# A minibinder against a Streptomyces AIM24 family protein

The binder covered a largely hydrophobic helix near the C-terminus of the target, the tail following that helix, and nearby loops rich in arginine. The target was an AIM24 family protein from Streptomyces, and the sequence used may represent just one domain. The binder was an 84-residue miniprotein with three helices.

Target sequence: MAKTALSVHKQGDTYVVDGLGSPSGALKFGRGMRTGTVTMGGRALPIAATGRLRTRVTAGEDAILCLDGQGAFVPGSGAPVEWRTSRPRRGRYHAALVRGSDLIDFSLARSDGKSVQISVDGHWDQLELIALAGSFALLSRRRGDTYLKMAFAGIVSHGPH

Starting binder: NDPEDQALWRAARDRLLEYRDALREIGEDNPMVRYLLRQIEPVLVYLKHLLAGDDAVEEEAQDAGKNIARLARDLRAFFAAVNQ

Structure prediction before any mutation:
């Protein structure tokens, strides 16, 4: 069983999947990278990260995809899926989508990395959408973490006297 | 828990406590003092959770970083004026 390596990288003002034969989708971020739009097959799907650490991601107005530690689902999956996230380690954010023995592994450099690296094991319907959504999750999380740290640095850098 | 992050959270907590003490010294009859004190308290609570390593903090409607950045600007502007 061969694993598939993908990446999601910035191309102009959008993010696109590399490693698929004929990719047709793109991700465009909104302000602060909390929201965005996934275009695919001529359809535009809103995508958003919510929560303090941007830990819940939904795509579509009816939430056809949800990446959340308390309950995840993706299109075409009849079996339960789990969205696993962890603290950054060795300078990288990590997340995984798990369905039994099938796995999609996402990683992103904590600093200035240009692309999300993706390893796919198993067959996944709408893999391009999943790749863009998981990448949205990590890119949005990194932006939020950076902004939070900058905000606290602003508190620390001045004082009442 | 990342040590660099912990150091930043502790430094931010300590600085906010300094600001809170300075604001109380100026006095709560000043409306800006009351406003700033009201904005500091939820950030101190949020920092308490960060320092405890609580990754599962209650969902907020707004990006916490935006609120904290606003507080930093408001504190800086207020004390710049007071210290002239």
């Amino acid at each position: 069983m061969a694993k598939t390596a993908l990446s999601v990288h910035k191309q102009g003002d959008t993010y696109v999947v590399d490693g698929l034969g004929s990719p047709s989708g793109a991700l465009k971020f909104g302000r602060g990278m909390r929201t965005g739009t996934v275009t695919m097959g001529g359809r535009a799907l809103p995508i958003a990260a919510t929560g303090r650490l941007r830990t819940r991601v939904t795509a579509g107005e009816d939430a056809i995809l949800c990446l959340d530690g308390q309950g995840a689902f993706v299109p075409g999956s009849g079996a339960p899926v789990e969205w696993r996230t962890s603290r950054p380690r060795r300078g990288r954010y990590h997340a995984a989508l798990v369905r039994g023995s099938d796995l999609i592994d996402f990683s992103l450099a904590r600093s200035d990395g240009k692309s999300v690296q993706i390893s796919v094991d198993g067959h996944w319907d709408q893999l391009e959408l999943i790749a863009l959504a998981g990448s949205f999750a990590l890119l949005s999380r990194r932006r939020g973490d950076t902004y939070l740290k900058m905000a606290f640095a602003g508190i620390v850098s001045h004082g009442p006297h | 828990n990342d040590p660099e992050d912990q150091a930043l959270w502790r430094a931010a907590r300590d600085r906010l406590l300094e600001y809170r003490d300075a604001l109380r010294e100026i006095g709560e009859d000043n409306p800006m003092v009351r406003y700033l004190l009201r904005q500091i308290e939820p950030v101190l609570v949020y920092l308490k959770h960060l320092l405890a390593g609580d990754d599962a903090v209650e969902e907020e409607a707004q990006d916490a970083g935006k609120n904290i950045a606003r507080l930093a600007r408001d504190l800086r502007a207020f004390f710049a004026a007071v210290n002239q």

All structures were modeled, so every effect on binding described here is a prediction and not a measurement. In each round, a script made changes to the incumbent, the best design up to that point, and the variant was compared with it.

## The hydrophobic face of the target helix

Round 1 combined I68M and N83S, and the pair was predicted to be strongly damaging. In binder helix 3, I68 had rested against target A151 and F152; methionine kept both and also reached L148. Binder N83 had hydrogen-bonded to the backbone of target P160, whereas the shorter serine found no lasting partner. The salt bridge from binder D63 to target R54 and the hydrogen bond from binder R76 to target H158 also disappeared. These polar losses may have outweighed the added packing, but neither change could be blamed alone. Both were discarded.

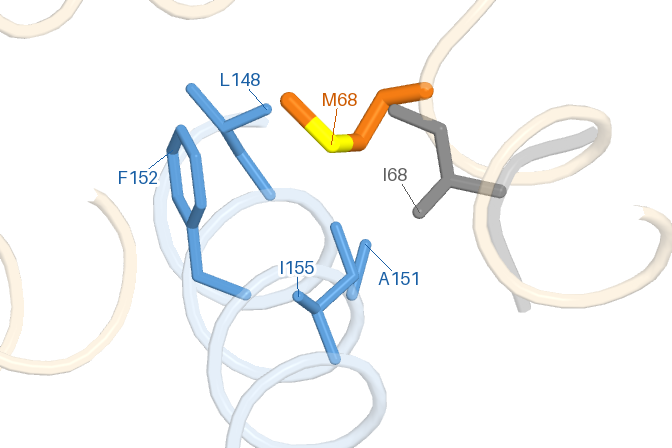
I68M beside target L148, A151, F152 and I155, with the old side chain in gray, the new one in orange and target residues in blue. The close-ups each come from a single predicted structure, whose polar contacts are dashed; the text goes by what most predictions agree on, which may be fewer bonds.

In round 2, A12F was heavily disfavored by the calculation. The alanine in binder helix 1 had sat against target F152, and phenylalanine added target V156. Its neighbors shifted, however: binder L8 lost target F152, binder A11 lost target V156, and binder Y19 lost its hydrogen bond to the target G159 backbone while gaining contact with I155. The ring probably crowded a spot that a methyl group already filled. Alanine stayed.

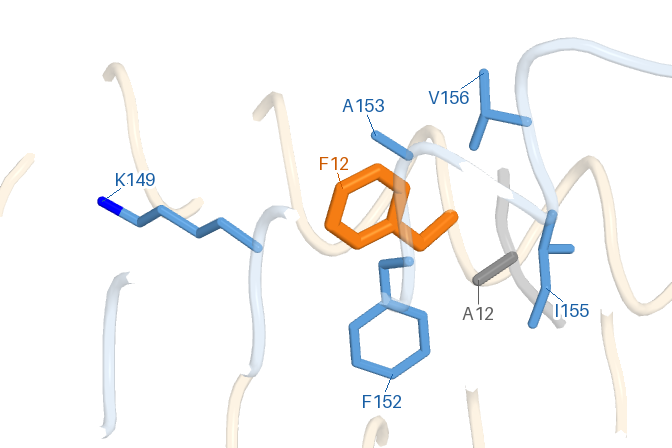
A12F with target K149, F152, A153, I155 and V156.

## Along the target helix and the adjoining arginine loops

Q62E and G65A, tested together in round 3, came out ahead in the prediction. Both original residues, early in binder helix 3, had only grazed the target. Binder E62 now formed a salt bridge with target R54 and lay against target Y147, hydrogen-bonding to it, while binder A65 met target Y147 and L148. An acid suits this basic patch, and alanine both adds nonpolar surface and favors a helix more than glycine does, so either could have contributed. The variant became the incumbent.

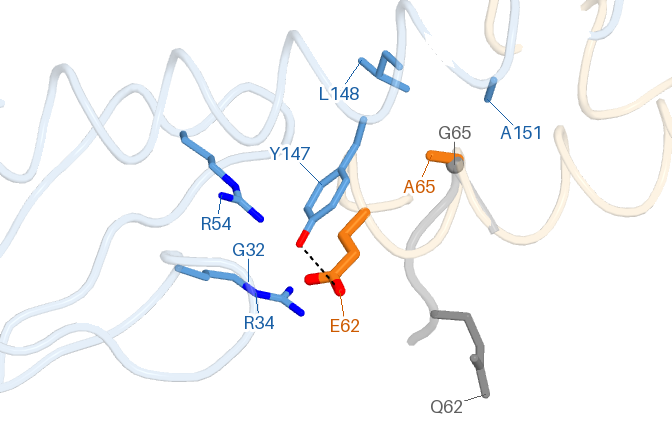
Q62E and G65A near target R34, R54, Y147 and L148, with the old binder overlaid on the new pose.

Round 4 brought W9D, A11M and I68Y, a set predicted to be harmful. Binder W9 in helix 1 had spanned target L148, K149 and F152, but aspartate retained only F152. Binder M11 scarcely reached target V156, which alanine had contacted, and binder Y68 kept target F152 while losing A151 and I155. Reduced hydrophobic coverage and a charge beside an aromatic ring were plausible causes, though they could not be separated. None of the changes was kept.

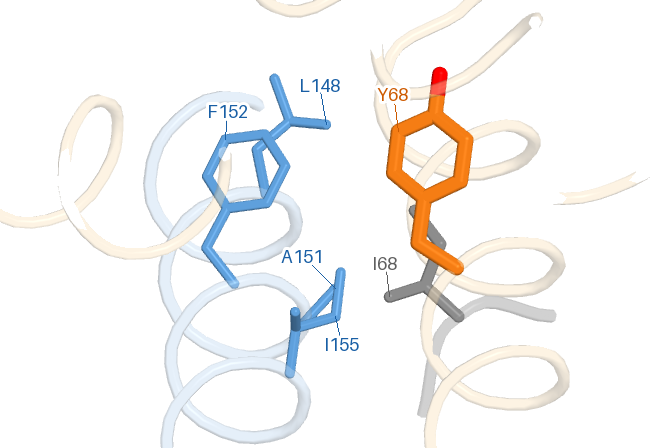
I68Y with target L148, A151, F152 and I155.

The calculation favored E60D with A61P in round 5. In the binder loop before helix 3, D60 preserved glutamate's contact with target R34 and its salt bridge to target R54. Binder P61 gave up alanine's backbone hydrogen bond to target R52, but nestled against target R52 and R54 as well as G144 and L148. Binder E62 also gained a salt bridge to target R143. Proline often fits the first turn of a helix and may have stiffened this one. Both changes were carried forward.

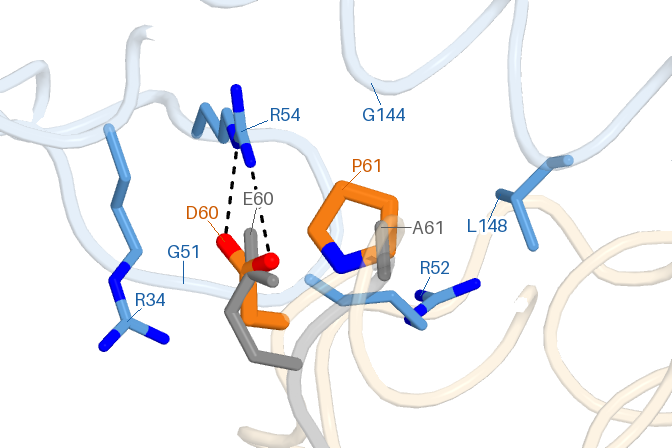
A61P and E60D among target R34, R52, R54, G144 and L148.

Round 6 paired Y19S with P61Q and came out behind in the prediction. Binder Y19 in helix 1 had lain over target G159 and P160 and hydrogen-bonded to the backbone of H158 and G159; serine only brushed P160. Binder Q61 exchanged target R52 for L53 and added a hydrogen bond to target D145. The lost hold on the tail seemed the likelier cost, although removing proline may also have mattered. The incumbent stood.

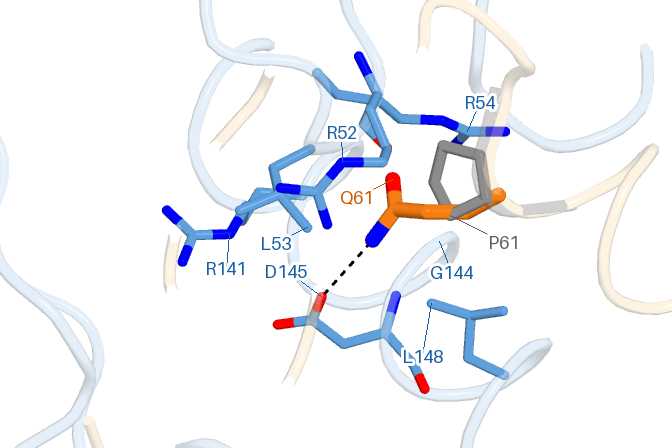
P61Q with target R52, L53, R54, G144, D145 and L148.

## Binder helix 1 and the flanking loops

In round 7, L8F and E18D were predicted to be tolerated, with no clear gain. Binder F8 extended leucine's contacts with target K149 and F152 to A153 and V156, and binder D18 stayed against target P160. Elsewhere, binder L50 lost target F152 and binder I68 lost target I155, perhaps offsetting the larger ring's reach. Neither change was adopted.

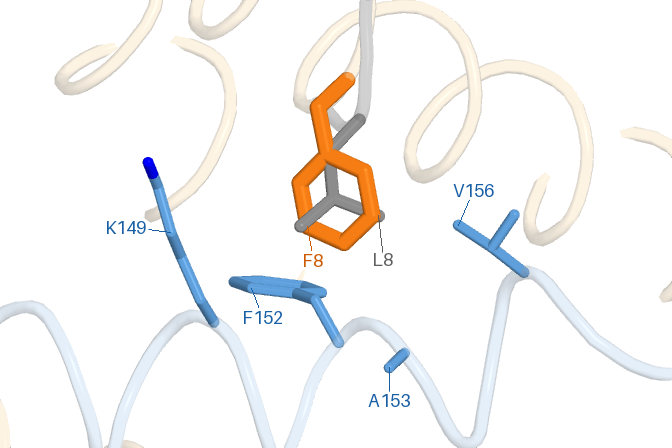
L8F beside target K149, F152, A153 and V156.

N1Q and A11M, in round 8, came out level in the prediction. Binder N1 had leaned on target R87, which glutamine hardly met, and binder M11 contacted target V156 as alanine had. The interface was otherwise unaltered, and the incumbent remained. This result suggested that A11M had not been the main problem in round 4.

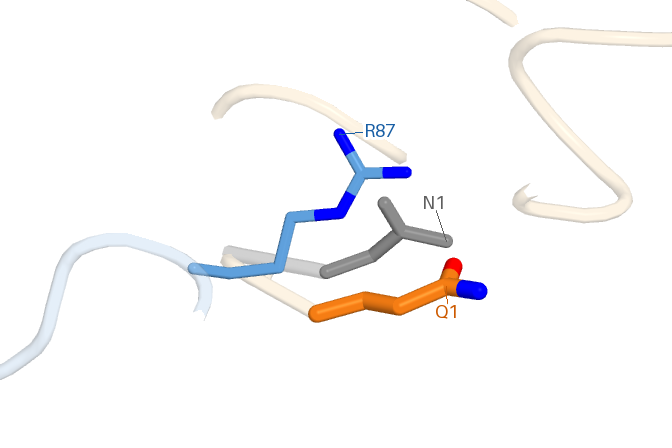
N1Q next to target R87.

Round 9 tried E18D with D55E, a combination predicted to be harmless but no better. Binder D18 again retained target P160. In the loop after binder helix 2, E55 traded aspartate's salt bridge with target R52 for contact with target L53, so that bridge appeared replaceable. The changes were set aside.

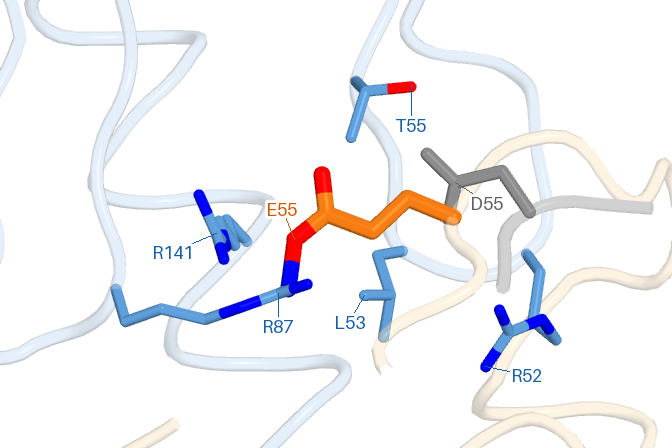
D55E near target R52, L53, T55, R87 and R141.

For round 10, R15K alone was predicted to be tolerated, leaving the design about even. Binder R15 in helix 1 had stretched along target I155, V156, H158 and G159, hydrogen-bonding to the backbone of V156 and H158. Lysine kept contact with I155 and H158 but lost those bonds. A long, positively charged side chain may have been sufficient here. Arginine was retained.

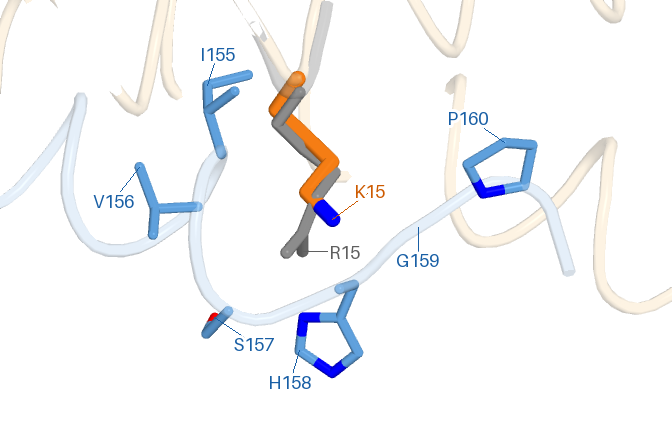
R15K along target I155 through P160.

Round 11 introduced L8R, which was predicted to be advantageous. Leucine had touched target K149 and F152; arginine kept only K149 and placed its charge near the like charges of target R110 and K149. Binder A72 gained target G154, but other contacts vanished, including the salt bridge from binder E62 to target R143. The contacts did not explain the improvement. Binder R8 passed into the incumbent.

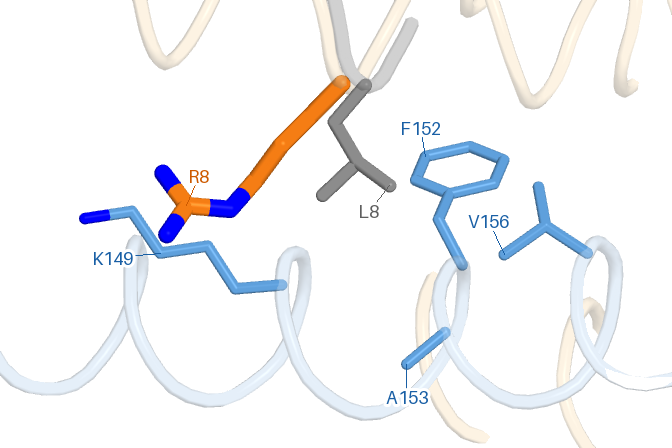
L8R with target K149, F152, A153 and V156.

The charge reversals R8E and R15E in round 12 were disfavored by the calculation. Binder E8 replaced an apparent repulsion with a salt bridge to target K149. Binder E15 kept target I155 and hydrogen-bonded to the G159 backbone, but let go of V156 and H158. Binder Y19 lost its own bond to target G159, and binder W9 lost target L148 and K149. A disturbed fit along the tail may have cost more than the charge pair returned. Both arginines stayed.

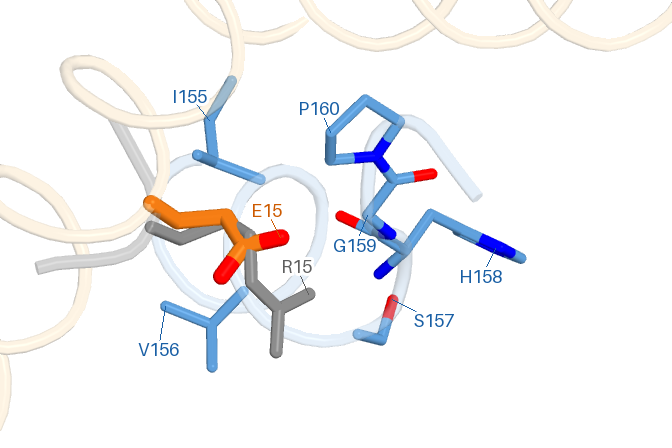
R15E beside target I155, V156, H158, G159 and P160.

## The length of binder helix 3

Round 13 tested A69I and A72Q, together predicted to be damaging. Binder I69 made fuller contact with target A151 than alanine had, and binder Q72 kept alanine's partners, target G154 and I155. No lost contact accounted for the result, though glutamine may have been too large or polar for its position. The pair was dropped.

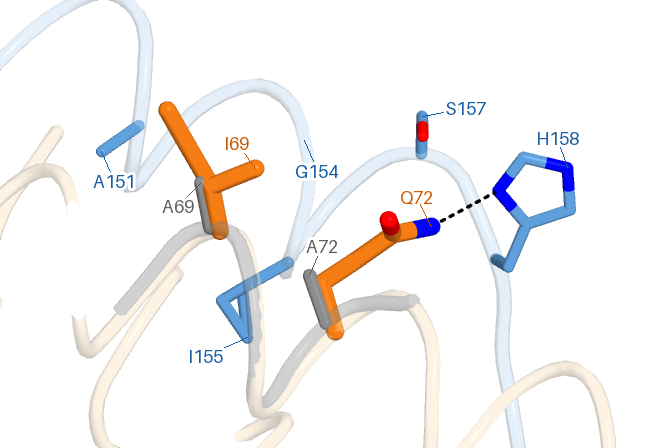
A72Q and A69I facing target A151, G154 and I155.

In round 14, the calculation neither favored nor disfavored A69V with N83F. Binder V69 settled against target A151. Binder F83 exchanged asparagine's backbone hydrogen bond to target P160 for packing against P160 and H161, possibly an even trade. The incumbent was unchanged.

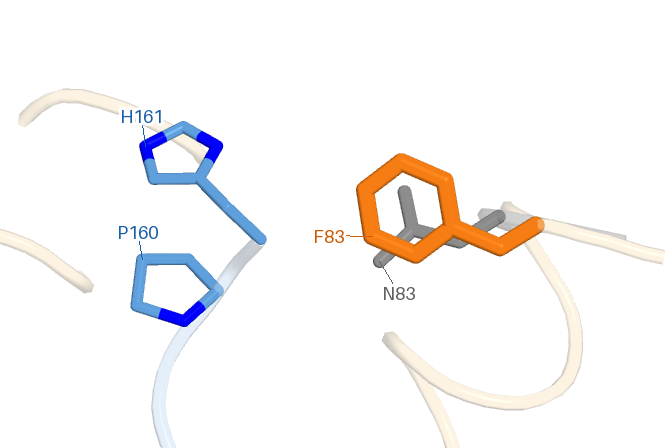
N83F beside target P160 and H161.

Round 15 combined D5T, E59L and A65Y and was predicted to be helpful. In binder helix 1, T5 replaced aspartate's salt bridges to target R110 and K149 with a hydrogen bond to R110. Binder loop residue E59 had skimmed target G51 and R52, and leucine made no persistent contact. Binder A65 had by then touched only target Y147, whereas tyrosine covered Y147, M150 and A151. In binder helix 2, Y46 and L50 regained target F152 as V43 lost it. The tyrosine's broader coverage was a plausible source of the gain, but it was not tested alone. All three changes were kept.

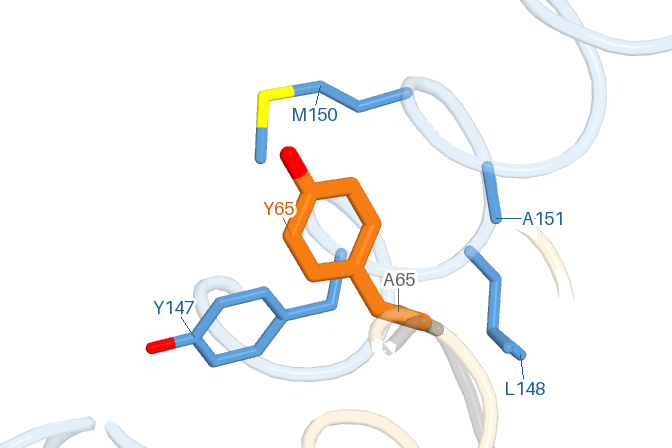
A65Y with target Y147, L148, M150 and A151.

## The whole interface

The round 15 design was the best overall and came out far ahead of the start in the prediction. It carried D5T, L8R, E59L, E60D, A61P, Q62E and G65Y, and its interface was modeled with confidence.

Final binder: NDPETQARWRAARDRLLEYRDALREIGEDNPMVRYLLRQIEPVLVYLKHLLAGDDAVELDPEDAYKNIARLARDLRAFFAAVNQ

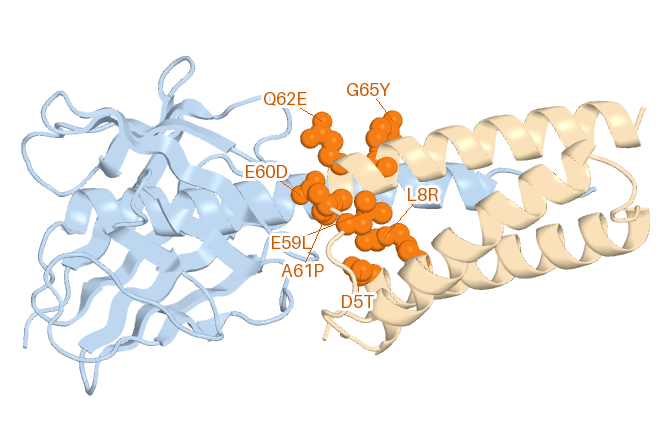
The final complex, with the target in pale blue, the binder in pale orange and side chains that differ from the start as orange spheres.

The predictions favored a close hydrophobic fit around the target helix. Binder W9, A12, Y46, L47, L50 and I68 surrounded target F152, binder L16 and A72 met target I155, and binder Y65 covered target Y147, M150 and A151. Beside target R34 and R54, the preferred designs had acids at binder positions 60 and 62, with proline between them. Arginine was favored at binder position 8 for reasons that remained unclear.

Along the target tail, the predictions favored keeping binder Y19, whose bond to the target G159 backbone was missing in several disfavored variants, and a long basic residue at binder position 15. Binder positions 1, 11, 18 and 55 accepted the substitutions tried.

The clearest thing to avoid was a bulky ring at binder position 12. With less certainty, because these changes came in combinations, the predictions also argued against acids at binder positions 9 and 15, serine at 19, methionine or tyrosine at 68, and glutamine at 72.